Side-chain replacements in a nanobody against NADH dehydrogenase [ubiquinone] 1 alpha subcomplex assembly factor 3

Target, from Polymorphobacter arshaanensis: MRPKTRRAANASRRVPNALRRASSRMLKFEPQHTDALLVEGYAGRGFVVGGNVWPEGVLVSARAVWALTALDCDAFTALETAEPAIELVLIGTGSTMQRPDLALLKALQAKGWATEFMDSRAAARTYNVLVNEGRHVAAGLLAT

Starting nanobody (VHH): EVQLVESGGGLVQAGGSLRLSCVASGIKVKLYSMAWYRQPPGNERDWVATIRIVGTDYADSVKGRFTVSRDNAKNTLYLQMNSLEPEDTATYYCWDRVYDIWGQGTLVTVSS

This is the structural model for those sequences.
Amino acid sequence: MRPKTRRAANASRRVPNALRRASSRMLKFEPQHTDALLVEGYAGRGFVVGGNVWPEGVLVSARAVWALTALDCDAFTALETAEPAIELVLIGTGSTMQRPDLALLKALQAKGWATEFMDSRAAARTYNVLVNEGRHVAAGLLAT
Amino acid sequence: EVQLVESGGGLVQAGGSLRLSCVASGIKVKLYSMAWYRQPPGNERDWVATIRIVGTDYADSVKGRFTVSRDNAKNTLYLQMNSLEPEDTATYYCWDRVYDIWGQGTLVTVSS
């Protein structure tokens, strides 16, 4: 009697979208090399974080993830209570790099957060590098 | 209002060294990506170096000779230029990416 085995499930499967938006549920996929949340991949125009798909965009830090639908000041308020405190916010501007609204940049910097902006997939990769280095970084990533 | 003021330019012999300063007001240099550019006489502005919040990058022509840094307490960006060559003769500008603001520039002349 042969045991049933699933073929290559992890490489091609998408996480069900059961947690549509504002989800606080966090899942860690194999292989994970840190306790921190990483951007694990892309799904359509969105991102895979904590084992879930975030189709409209994502705000992510090492300890938490939220849906992000727009780059406005209200989208980042959850970071104000982060522990350890966030030192850098990466802003992913979608499929191409675009300068964010100056009012947003001023508001984030008024919180004492350094900011960098780039296209969303570059921001996701930069976020993963910095988190793996132990930096206290968050990334707000618009869908591509 | 955001303002950037460069200083430290002058005449130096080839092989010499010079340190440029860019003093910022209206912004905190520790919160921004900033860059140095240069404009040789009769030419367009060329990128020299960028200091990001994380990391630095240099044009190939200055790698190993120039170092960009910042002093957050003095709110100042520096460009240390070593092993200067006549081809480094230019007006040097600092630039703030967020506000898209330039300083007035400081002239460096490298004599042979």

The site included helical target residues L102, L105, K106, Q109 and L130, strand residues L88 and A114 through F117, and loop residues such as R99 and R135. All three binder CDRs contacted it. Both chains are numbered sequentially, without an antibody numbering scheme.

All structures and binding outcomes here were computed, and none was measured. Each candidate was made from the running best, initially the starting nanobody, and compared with it. Replacements always refer to the binder.

1. Y99R replaced a CDR3 tyrosine that lay against target L102 and K106. The candidate was a poorer predicted binder, and no reliable binding geometry emerged. An aromatic ring can cover both a leucine and the hydrocarbon stem of a lysine, whereas arginine probably fitted less well and brought positive charge near K106.

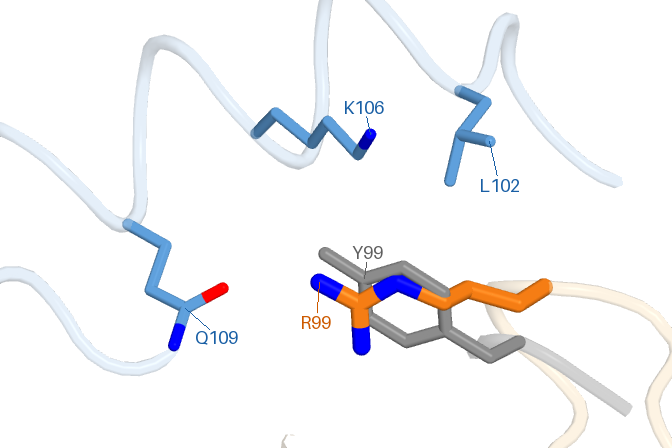
Y99R beside target L102, K106 and Q109, with the old side chain gray, the new one orange and target residues blue. Here and below, any dashes link polar atoms that lie close in one sampled model; some don't hold up in repeat predictions, and the text doesn't count them.

2. V98I and Y99T altered adjacent CDR3 residues. The valine had touched target L105 and made a backbone hydrogen bond to target R99, while the tyrosine covered L102 and K106. Predicted affinity decreased, and the binder's placement was uncertain. Crowding by isoleucine or loss of the ring could have been responsible.

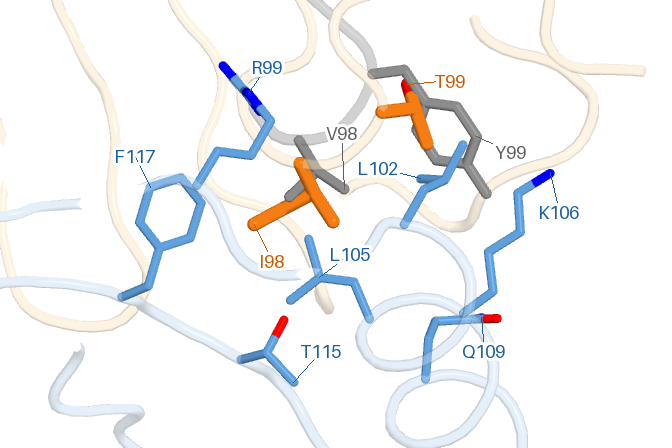
V98I and Y99T near target R99, L102, L105 and K106.

3. S33V removed a CDR1 hydroxyl that hydrogen-bonded to target E116. I53P replaced a CDR2 residue that touched target L88, A114 and E116 and made a backbone hydrogen bond to E116. Computed binding was about the same, so the running best stood. V33 rested against E116, and P53, lacking a backbone NH, retained only L88 and A114. Binder L31 lost its packing against target Q109, but binder R52 gained a salt bridge to E116 that may have offset the losses.

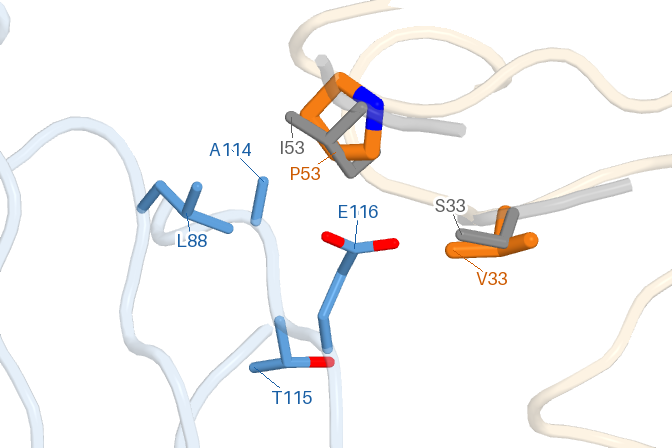
S33V and I53P with target L88, A114, T115 and E116.

4. K30R changed a CDR1 lysine that grazed target A114, and V54A shortened a CDR2 valine that rested on target L130. The pair was expected to hurt binding, and the complex could not be modelled with confidence. Alanine may have been too small to reach the leucine, although its effect was not isolated.

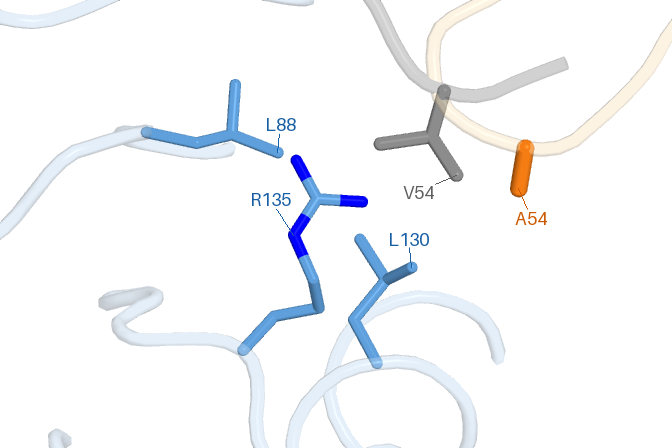
V54A near target L88, L130 and R135.

5. K30F and V54R revisited the same positions, beside target A114 and L130 respectively. Computed binding went down, with no dependable arrangement of the two chains. Arginine plausibly suited neither the nonpolar L130 nor the nearby positive R135 of the target, but the phenylalanine could also have contributed.

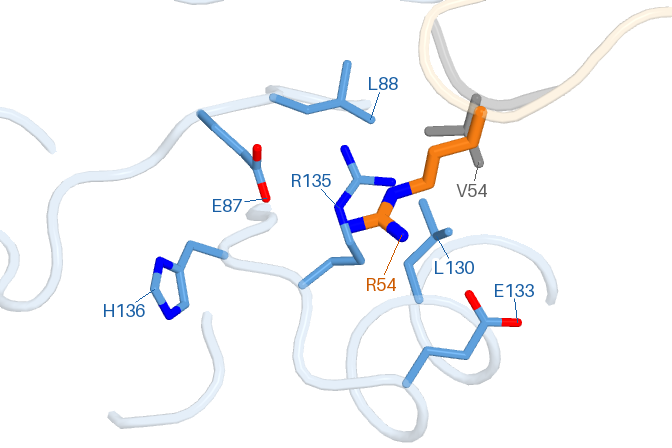
V54R, overlaid on the earlier design's pose, near target L88, L130 and R135.

6. S33G removed the side chain bonded to target E116. R97Y replaced a CDR3 arginine that lay against target F117, hydrogen-bonded to its backbone, and used its own backbone to bond to target R99. Predicted affinity was essentially unchanged, and the candidate was not kept. In a shifted pose, G33 scarcely reached E116, while Y97 kept the F117 packing and the R99 bond. Binder V54 lost L130 and binder V98 lost its bond to R99, perhaps balanced by a new salt bridge from binder R52 to E116.

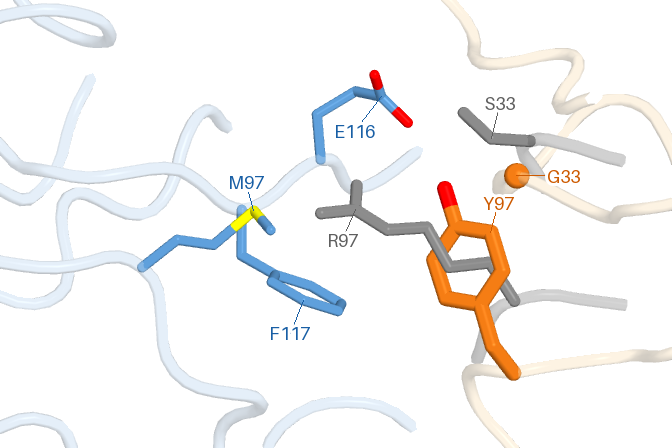
R97Y and S33G with target M97, E116 and F117.

7. V54I enlarged the valine on target L130, and D100E lengthened a CDR3 aspartate that formed a salt bridge with target R99. This candidate was a better predicted binder and became the running best. The pose shifted, with I54 still on L130 and E100 now lying against R99. Either longer side chain may have fitted its partner more closely, so neither could take sole credit.

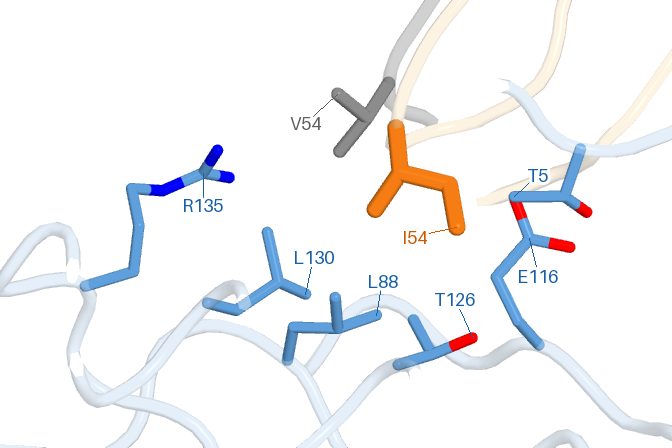
V54I among target L88, T126, L130 and R135.

8. E100Q substituted a neutral amide for the carboxylate lying against target R99. Predicted affinity decreased. Q100 kept that contact and even added a hydrogen bond to R99, so the contacts alone did not explain the result. Because the two side chains are similar in size, the likely cause was loss of charge attraction to the arginine.

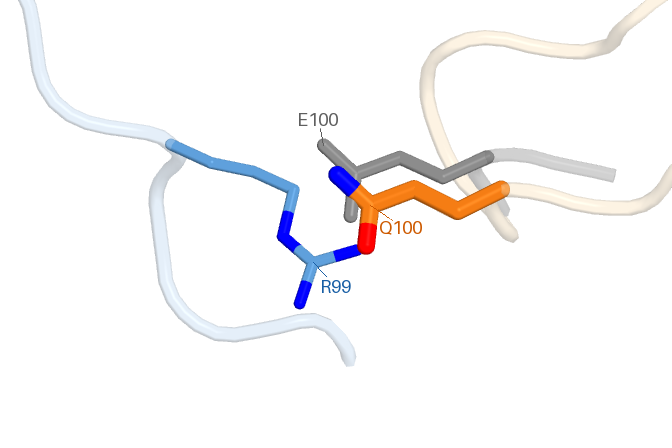
E100Q beside target R99.

9. Y99T removed the ring covering target L102 and K106, while E100D restored the shorter acid beside target R99. Computed binding went down. T99 reached L102 but not K106, and D100 made only glancing contact with R99. Both replacements apparently gave up useful reach, though their separate costs were unknown.

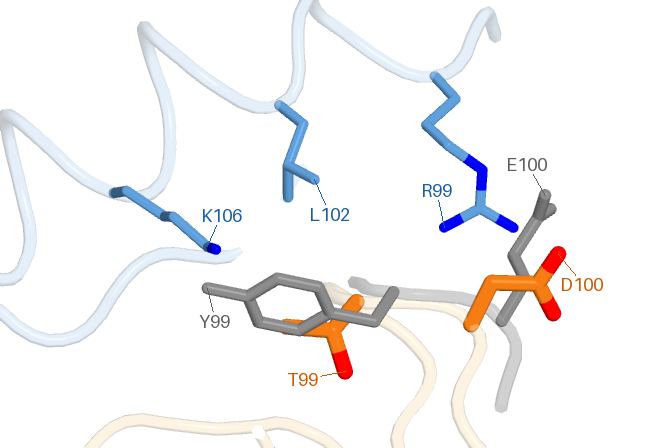
Y99T and E100D with target R99, L102 and K106.

10. K30Y and L31I changed CDR1. The lysine had only brushed target A114, whereas the leucine nestled against target Q109 and A114 and made a backbone hydrogen bond to Q109. The result was a far poorer predicted binder with no trustworthy pose. Branching close to the backbone at position 31, or a bulky ring at 30, might have disturbed the loop.

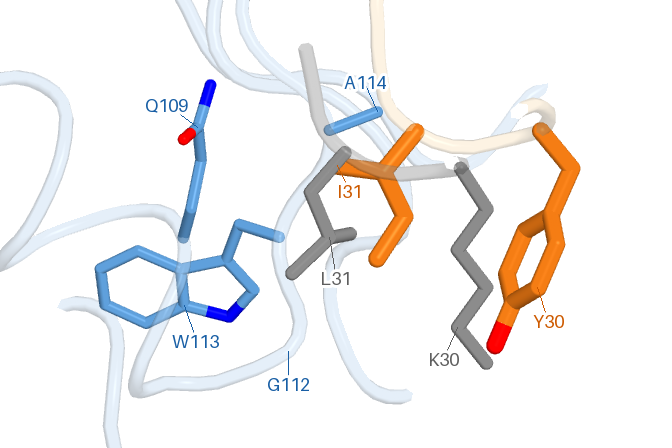
L31I and K30Y near target Q109, G112, W113 and A114.

11. V98L enlarged the valine that contacted target L105 and R99, and Y99D put an acid in place of the ring on target L102 and K106. Predicted affinity decreased sharply, and the docking geometry was unresolved. Aspartate might in principle pair with K106, but it probably could not replace the nonpolar packing. The larger leucine may have added strain.

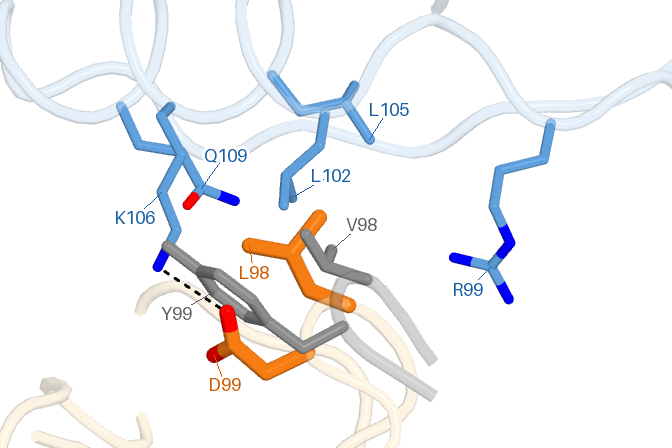
V98L and Y99D near target R99, L102, L105 and K106.

12. T56D added negative charge at a CDR2 position that had no consistent contact with the target. Computed binding stayed about level, and the running best was retained. Although the pose moved, D56 likewise found no lasting partner, which probably explained the lack of effect.

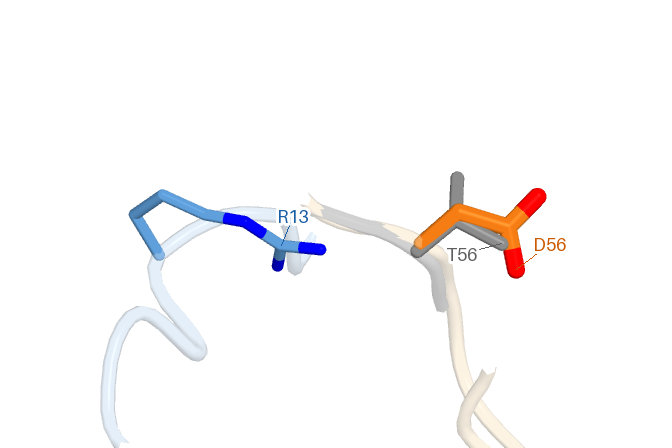
T56D and target R13, with the old binder overlaid on the new pose.

13. I54M placed a flexible side chain at the contact with target L130. V98E introduced an acid where valine had touched target L105 and bonded through its backbone to R99. Together they were expected to hurt binding greatly, and no convincing complex was obtained. Burying a charge against L105 seemed the likelier difficulty, but methionine was not tested alone.

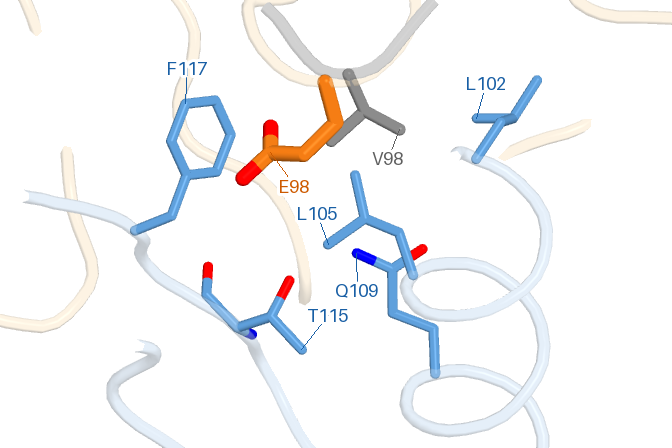
V98E near target L102, L105 and F117.

14. K30R again changed the lysine that skimmed target A114, this time with I54F at the contact with target L130. Computed binding went up, and both replacements were carried forward. In a shifted pose, F54 spread over target E87, L88, L130 and R135, while R30 only grazed G112 and A114. Binder L31 gained a backbone-to-backbone hydrogen bond with target T115, and binder R97 lost a salt bridge it had acquired with E116. The ring's broader packing was the likelier source of the gain, although the pairing left this unproven.

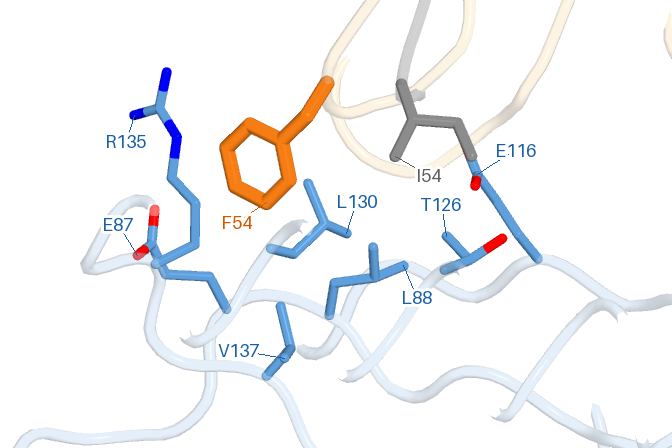
I54F among target E87, L88, L130 and R135.

15. Y32Q replaced a CDR1 tyrosine that both lay against target Q109 and hydrogen-bonded to it. Predicted affinity increased, making this the running best. Q32 kept a hydrogen bond without the ring's packing. Binder L31 exchanged its T115 bond for a backbone bond to Q109, and binder R97 recovered its salt bridge with E116. The slimmer amide may have let neighboring residues settle more favorably.

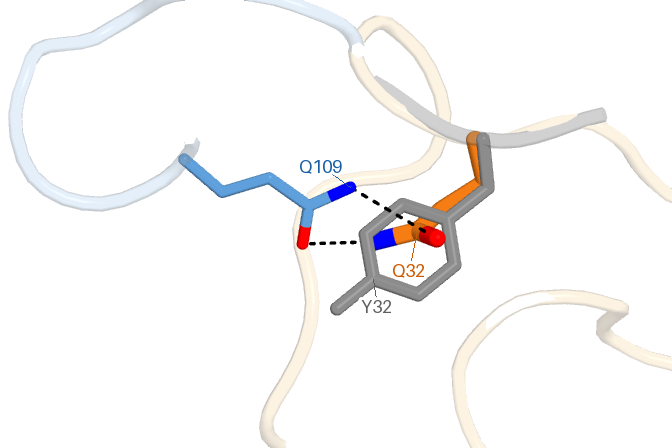
Y32Q beside target Q109.

Candidate 15 was the best overall, carrying K30R, Y32Q, V54F and D100E relative to the start. It was a far better predicted binder than the starting nanobody, though its modelled interface was only moderately certain. In that model, F54 rested on target L88 and L130, and E100 formed a salt bridge with target R99.

Final nanobody: EVQLVESGGGLVQAGGSLRLSCVASGIKVRLQSMAWYRQPPGNERDWVATIRIFGTDYADSVKGRFTVSRDNAKNTLYLQMNSLEPEDTATYYCWDRVYEIWGQGTLVTVSS

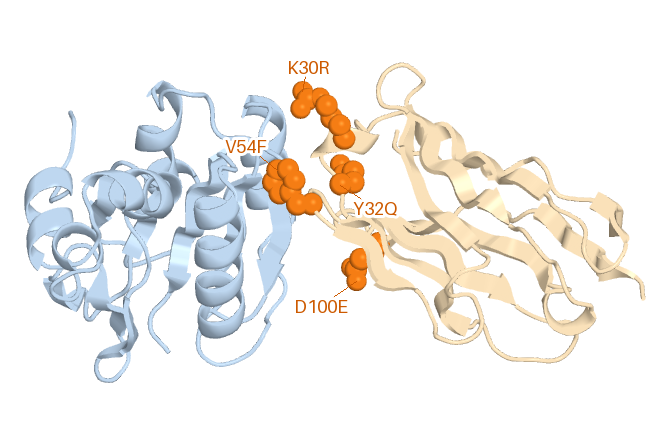
The final complex, with the target pale blue, the binder pale orange and side chains that differ from the start as orange spheres.

For this target, the predictions favored nonpolar packing flanked by matched polar groups. In CDR3, they favored a compact valine at binder position 98 against target L105, an aromatic ring at 99 across L102 and K106, and glutamate at 100 beside target R99. In CDR2, a large hydrophobic residue at 54 suited L88 and L130. In CDR1, leucine at 31 and glutamine at 32 suited Q109. Binder S33, I53 and R97 engaged the target strand from A114 to F117, but tolerated paired replacements when binder R52 bridged to E116.

The predictions argued against losing the ring at 99 or the charge at 100. Less certainly, because the replacements came in pairs, they disfavored larger or charged residues at 98, alanine or arginine at 54, and an aromatic residue at 30.